Researcher: This site on bacterial holo-[acyl-carrier-protein] synthase is mostly beta strand, with greasy side chains lying among polar groups that give up water when covered. How does a small helical binder suit both kinds of chemistry?

The target sequence is: MLHITGRVRGVGTDIVALQRIAEVCERHPRFPHRILTDAEYAYCQQGKKSFLQHLAGRFAAKEAIIKALGHKVPWRDMEILNHPSGQPYVNLTGEAAERAQGGKIHVSIAHEPTFAIAVAIWEGE

The starting binder, 68 residues long, is: SSELYRKIENGELSRSQALHAAAQLMISIARNGDKEALKYLRIIAEQRKDDAAFEAVRKFIELIDREQ

Co-folded model of the target and the binder:
Amino acid sequence: MLHITGRVRGVGTDIVALQRIAEVCERHPRFPHRILTDAEYAYCQQGKKSFLQHLAGRFAAKEAIIKALGHKVPWRDMEILNHPSGQPYVNLTGEAAERAQGGKIHVSIAHEPTFAIAVAIWEGE
Amino acid sequence: SSELYRKIENGELSRSQALHAAAQLMISIARNGDKEALKYLRIIAEQRKDDAAFEAVRKFIELIDREQ
Repeated sequence: MLHITGRVRGVGTDIVALQRIAEVCERHPRFPHRILTDAEYAYCQQGKKSFLQHLAGRFAAKEAIIKALGHKVPWRDMEILNHPSGQPYVNLTGEAAERAQGGKIHVSIAHEPTFAIAVAIWEGE
Repeated sequence: SSELYRKIENGELSRSQALHAAAQLMISIARNGDKEALKYLRIIAEQRKDDAAFEAVRKFIELIDREQ
């Protein structure tokens, strides 16, 4: 039985191998565009991390959000960007926003050389 | 497990291992009200208090604490 504690409506996590993402991109060159918003795509092309590392982190984070919400939602309805501090933040639109029911999503992402891990928390209104 | 909890207490987890452990603890707390898991989650949060990657972990604890 799912025990929801106060304003925490859901928790999700995901781990993804960078090799898996690389293989998917080889088979489906449009995959990054299907996962990422335009703003995310531009962000992933910048900085010290490779595009693959950025993409894997966002994929894991969006899978974690889906698990926290308990419903599949469009990938591009979830936008994950970063404050100057490096802290990620989440903008929800469309169906993802509807499923969040006015709540907020908080994510954490950690990168390793060969995989990414993310955690998502759905806070109720 | 007792092995995981020992590693948490001793600060033996890497950054990614700590986040993974935190995720498992948060799920156990949210699903089962697991007070032992909450104890260890607080230890991870303190060890990583200056790490931006753990902001969601700190938010989780804040939300749990508000229910008390």

Modeller: We can compare variants, which meet the strands mainly through their second and fourth helices. All structures and outcomes here are computed, not measured, with each change judged by how a structure prediction model rates the interface.

Researcher: Binder Ser16 hydrogen-bonds to target Glu112 and touches Phe115, while binder Phe60 rests on target Val8, Val11 and Ile121. Could Ser16Asn with Phe60Val give a tighter hold?

Modeller: No, a far looser hold is predicted, with no reliable placement of the binder. Valine may leave a hydrophobic patch uncovered, but either change could be responsible. The starting design stays.

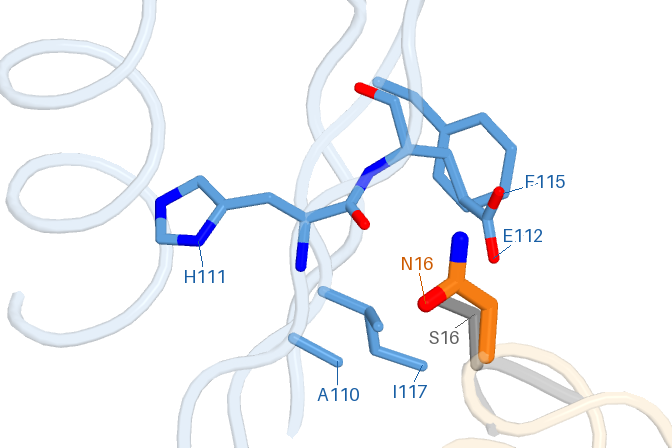
Ser16Asn overlaid on the earlier pose near target Glu112 and Phe115, with the old side chain gray, the new one orange and target residues blue. These views use one predicted model apiece and draw its polar contacts as dashes; a bond that most other predictions lack is treated as absent in the text.

Researcher: Ala52, in a binder loop, touches target Gln87. Would Ala52Gln make a stronger or weaker candidate?

Modeller: Neither; predicted binding seems equivalent. Glutamine hydrogen-bonds to the backbone of target Ser85, perhaps only repaying the cost of shedding water. The change is not kept.

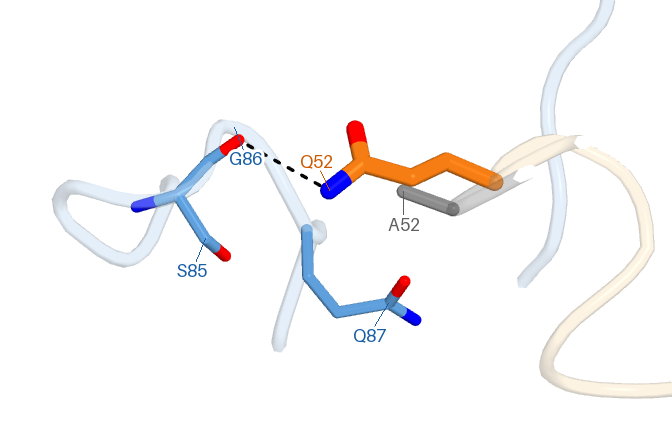
Ala52Gln beside target Ser85, Gly86 and Gln87.

Researcher: Binder Ala53 makes a backbone hydrogen bond to target Ser108, and binder Glu67 touches target Gly6 and bonds to the Arg7 backbone. Is Ala53Glu with Glu67Asn expected to increase affinity?

Modeller: No, a large decrease is expected, and both are dropped. There is no trustworthy pose to interpret, though the shorter asparagine might struggle to reach the target backbone.

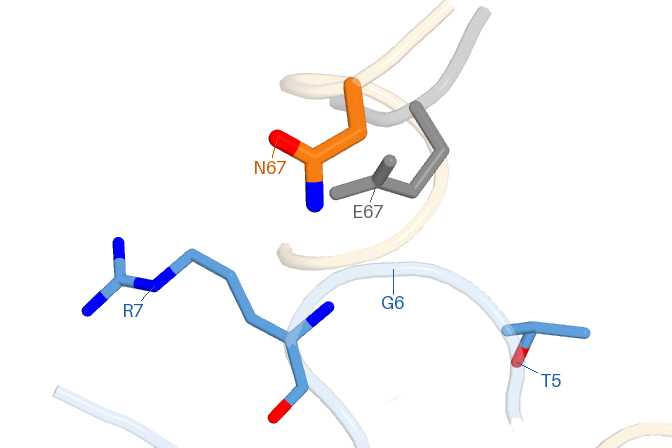
Glu67Asn overlaid on the earlier pose near target Thr5, Gly6 and Arg7.

Researcher: Binder His20 lies against target Ile15 and Ile117. Does binding get worse or better with His20Val plus Ala53Gln, at that same loop position?

Modeller: Worse, the prediction suggests, so neither stays. Binder Gln53 keeps the backbone bond and adds a bond to the backbone of target Gly86, and binder Leu19 gains target Ile117. But Val20 misses target Ile15, and that lost coverage may outweigh the gains.

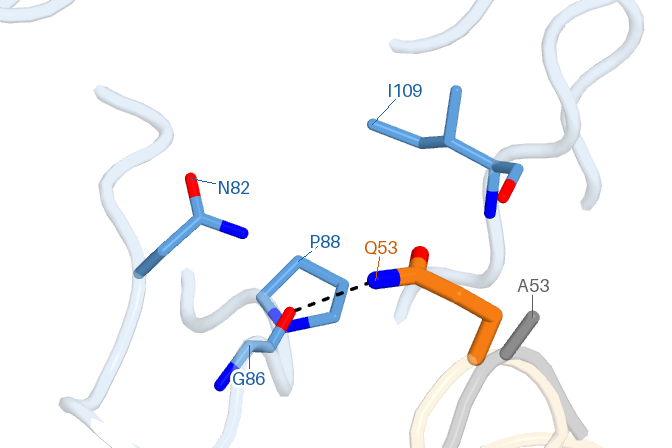
Ala53Gln among target Asn82, Gly86, Pro88 and Ile109.

Researcher: Binder Arg15 only grazes target Ala110, whereas binder Leu19 nestles among target Ser108, Ile109, Ala110 and Val119. Could Arg15Leu with Leu19Ile tighten the hold?

Modeller: No, the modelled hold is much looser, and no dependable arrangement emerges. Isoleucine branches closer to the backbone and may fit poorly, though losing the arginine could also matter. The start still leads.

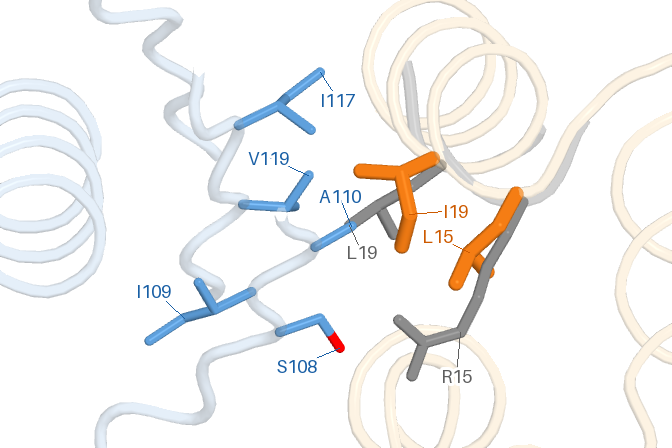
Leu19Ile and Arg15Leu overlaid on the earlier pose near target Ser108, Ala110 and Val119.

Researcher: Binder Ala30 skims target His3, Thr5 and Val11. Would Ala30His, together with Ala52Gln beside target Gln87, make a stronger or weaker candidate?

Modeller: Much stronger, as modelled, and this becomes the best design so far. His30 lies along target Val8, Arg9, Gly10 and Val11, hydrogen-bonding to Thr5 and the Arg9 backbone. Gln52 bonds to the backbones of target Ser85 and Gln87. Since Ala52Gln alone makes little difference, histidine probably supplies the gain, its ring covering surface beyond alanine's reach while offering nitrogens to polar partners.

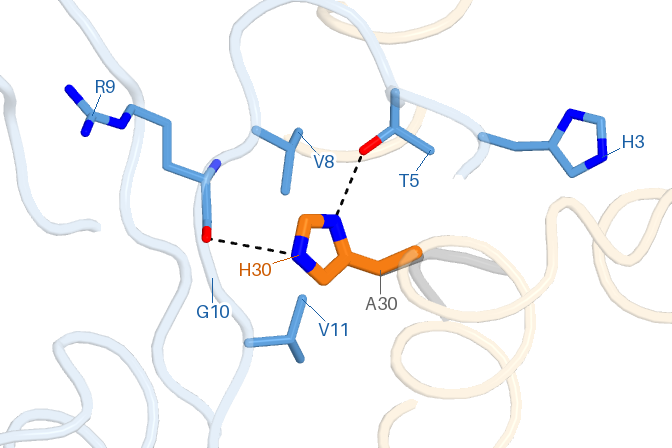
Ala30His beside target Thr5, Val8, Arg9, Gly10 and Val11.

Researcher: In that design, binder Lys59 leans on target His106. Is Lys59Ile expected to increase affinity?

Modeller: Yes, an increase is expected, and the change is carried forward. Isoleucine meets the same histidine. Plausibly, a compact hydrocarbon suits the ring better than a flexible chain carrying a charge.

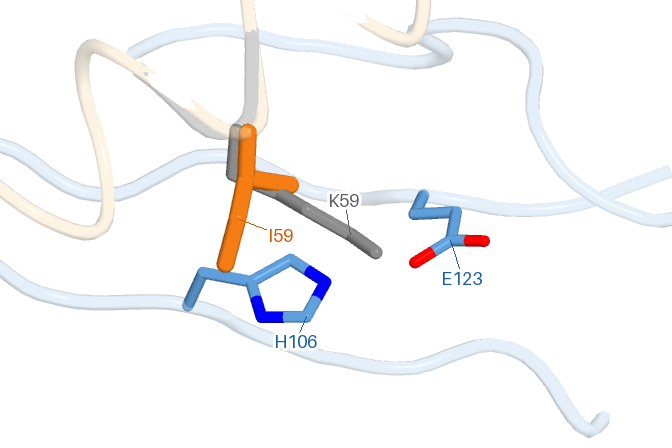
Lys59Ile near target His106 and Glu123.

Researcher: Binder Arg15 now brushes target Ala110 and His111, and binder Ala23 sits against target Thr13 and Val119. Is binding worse or better with Arg15Trp and Ala23His?

Modeller: Far worse, by the prediction, so both are discarded. Trp15 touches target Ala110 and Glu112, and His23 keeps alanine's partners. Binder Glu62 and Leu63 gain target Ile4, but binder Ser16 loses its bond to target Glu112, and binder Leu19 leaves target Ser108 and Ala110. The added bulk may lever the second helix out of place.

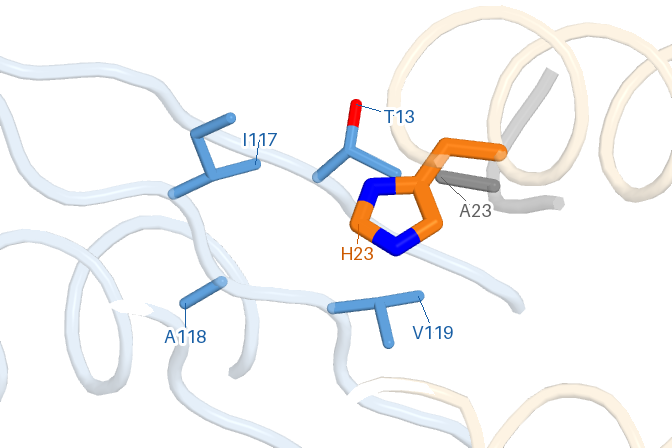
Ala23His facing target Thr13, Ile117 and Val119.

Researcher: Binder Glu55 rests against target Gln87. Could Glu55Arg give a tighter hold?

Modeller: No, the predicted hold stays similar, and glutamate remains. Arginine keeps the contact and adds a hydrogen bond to that glutamine, a neutral partner that apparently tolerates either charge.

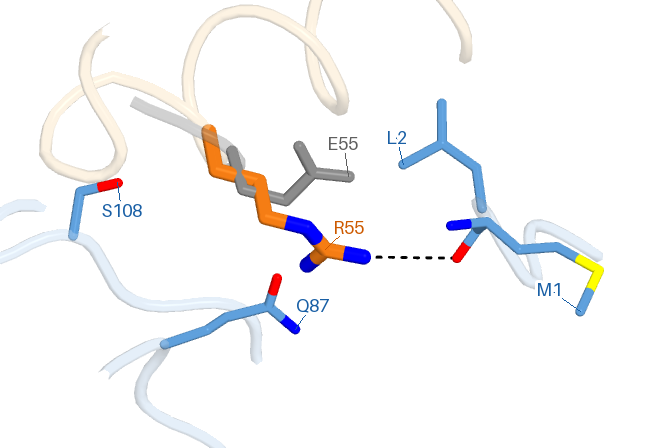
Glu55Arg near target Met1, Leu2, Gln87 and Ser108.

Researcher: Binder Ile59 touches target His106. Would Ile59Leu be a stronger or weaker candidate?

Modeller: Weaker, it seems from the model, so isoleucine stays. Leucine still meets the histidine, but binder Ala56 loses it, and target Gln87 lies against binder Gln52 instead of Glu55. That suggests shape matters here as well as greasiness, perhaps by setting how the helix sits.

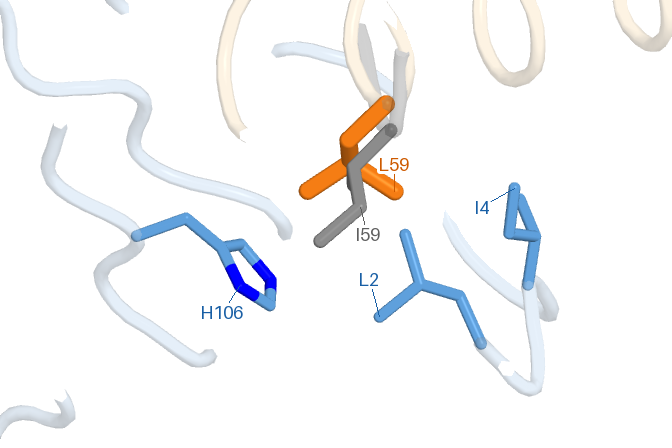
Ile59Leu near target Leu2, Ile4 and His106.

Researcher: Binder Leu63 contacts target Val8 and Glu123, while binder Glu67 now touches target Arg7 and bonds to the Val8 backbone. Is Leu63Tyr with Glu67Asp expected to raise affinity?

Modeller: No, a large drop is expected, and neither is kept. Tyr63 meets target Ile4, Gly6 and Val8, and binder Arg66 bonds to the Ile4 backbone. However, Asp67 hardly reaches target Arg7 and lacks the backbone bond, while binder Ala56 loses target His106 and Val107. A shorter acid, a bulkier ring or both may unsettle the fourth helix.

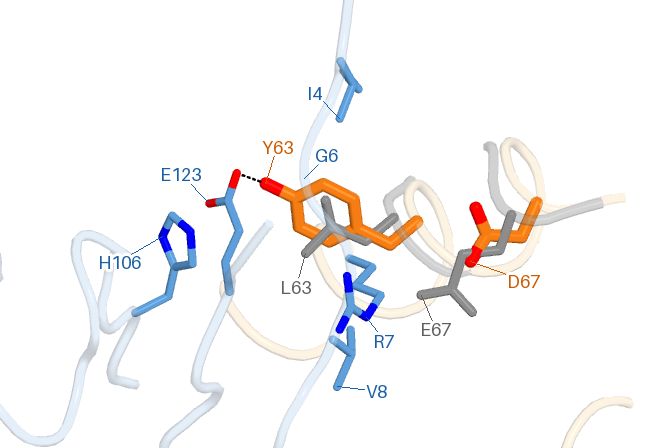
Leu63Tyr and Glu67Asp near target Ile4, Gly6, Arg7 and Val8.

Researcher: Binder Ile27 sits on target Val11. Does binding get worse or better with Ile27Met?

Modeller: Most likely neither, as computed. Methionine also reaches target Thr13, but ordering its flexible chain may cancel the benefit. Isoleucine is retained.

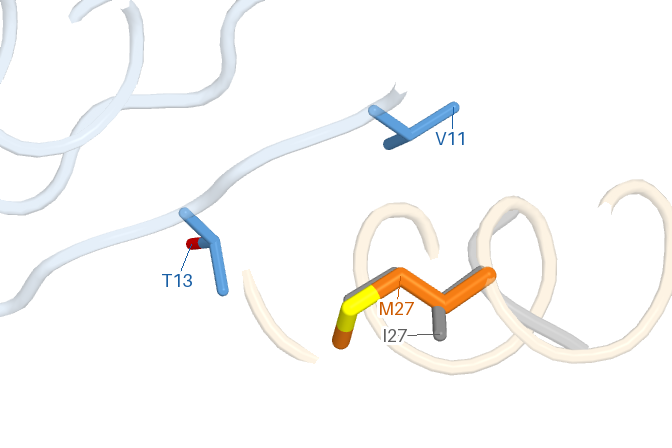
Ile27Met beside target Val11 and Thr13.

Researcher: Binder Ala56 touches target His106 and Val107 and makes a backbone bond to Ser108. Could Ala56Leu tighten the hold, paired with Phe60Leu over target Val8, Val11 and Ile121?

Modeller: No, the predicted hold is far looser, and the pair is rejected. Leu56 touches more of the target, including Val119, Ala120 and Ile121, yet the backbone bond disappears. Leu60 misses target Val11, and binder Leu19 and Glu55 lose target Ser108 and Gln87, respectively. Leucine may act as a wedge where alanine allows a close approach, although the missing aromatic ring could contribute.

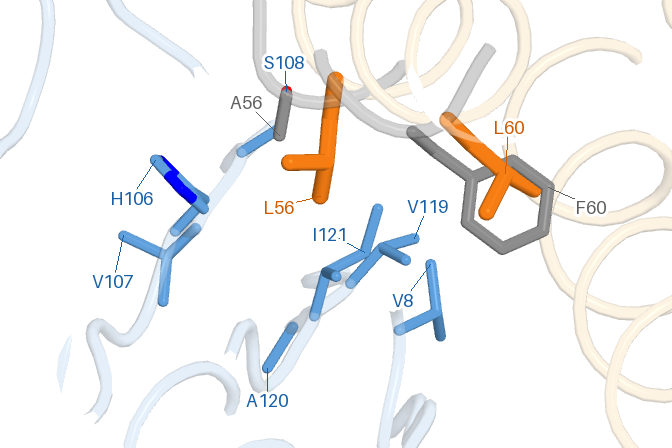
Ala56Leu and Phe60Leu against target Val8, His106, Ser108 and Ile121.

Researcher: Binder Leu19 covers target Ser108 through Ala110, binder Ala23 touches target Thr13, and they share target Val119. Would Leu19Met with Ala23Leu be stronger or weaker?

Modeller: Much weaker in predicted binding, so the best design so far stands. Met19 touches only target Ala110 and Ile117, and Leu23 finds no new partner. Binder Arg15 gains a salt bridge to target Glu112, and binder Ala53 reaches target Ala110, but binder Ser16, His20 and Met26 each lose a hydrophobic neighbour. As with histidine, bulk at position 23 may displace the helix, though neither change appears alone.

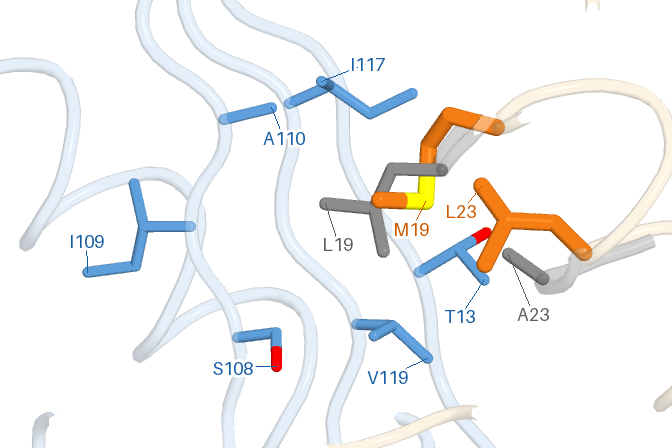
Leu19Met and Ala23Leu facing target Thr13, Ala110, Ile117 and Val119.

Researcher: Binder Met26 lies on target Val119 and Ile121, and binder Ile59 on target His106. Is Met26Glu with Ile59Thr expected to increase affinity?

Modeller: No, a decrease is expected, and both are set aside. Thr59 still meets the histidine, but Glu26 makes only glancing contact with target Val11, Val119 and Ile121. A carboxylate probably suits that oily patch poorly, and threonine's smaller nonpolar surface may add to the cost.

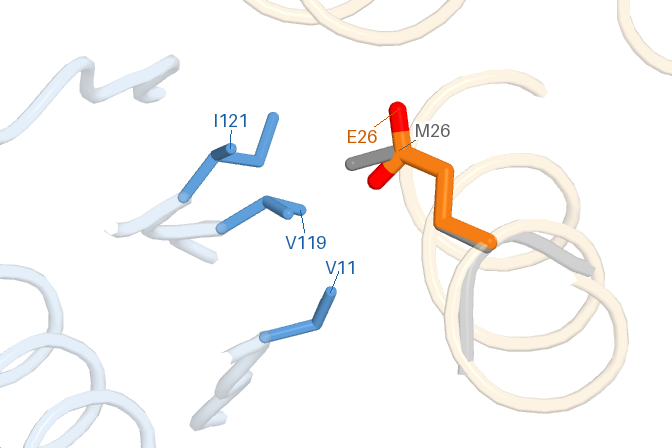
Met26Glu over target Val11, Val119 and Ile121.

Researcher: Binder Ser16 still bonds to target Glu112 and touches Phe115, while Ala45, in the binder's third helix, has no consistent target contact. Is binding worse or better with Ser16Val and Ala45Gly?

Modeller: Better, the prediction suggests, and both are kept. Val16 gives up the hydrogen bond but fits against target Ala110, His111, Glu112 and Phe115. Elsewhere, binder Ile59 and Leu63 gain target Ile4, whose backbone bonds to binder Arg66. Gly45 has no lasting contact either, so valine's broader packing is a plausible explanation, but the two effects cannot be separated.

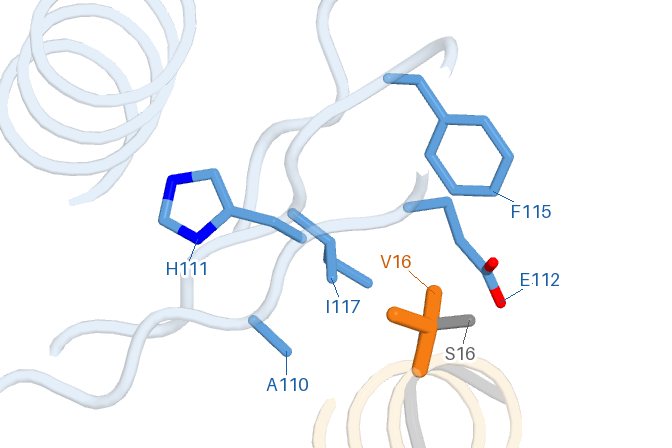
Ser16Val among target Ala110, His111, Glu112 and Phe115.

Researcher: Which candidate ranks best overall?

Modeller: The one carrying Ser16Val, Ala30His, Ala45Gly, Ala52Gln and Lys59Ile. It has a confidently modelled interface and is predicted to bind far better than the start.

Its sequence is: SSELYRKIENGELSRVQALHAAAQLMISIHRNGDKEALKYLRIIGEQRKDDQAFEAVRIFIELIDREQ

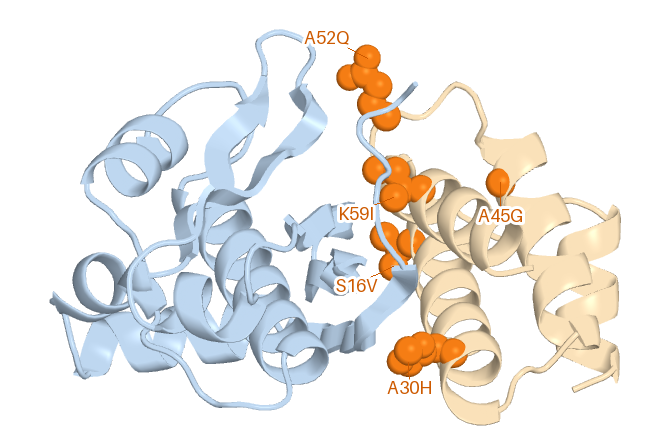
The whole final complex, with the target pale blue, the binder pale orange and side chains that differ from the start as orange spheres.

Researcher: So what does this target want from a binder?

Modeller: The predictions favor a closely fitted, mostly nonpolar face. On the binder's second helix, that means Val16, Leu19, His20, Met26 and isoleucine or methionine at 27 across the strands, with His30 reaching target Val8 through Val11. On the fourth, they favor isoleucine at 59 against target His106, Phe60 and Leu63 around target Val8, and Glu67 long enough to reach the target backbone. Positions 30 and 59 have the clearest support, since most others change only in pairs.

They also favor small side chains at binder positions 23 and 56, and keeping the backbone bonds from Ala53 and Ala56 to target Ser108. Positions 52 and 55 seem tolerant, and extra hydrogen bonds there bring little alone. The likely things to avoid are bulk where the helices approach the strands most closely, charge over target Val119 and Ile121, and shorter side chains at binder positions 60 and 67.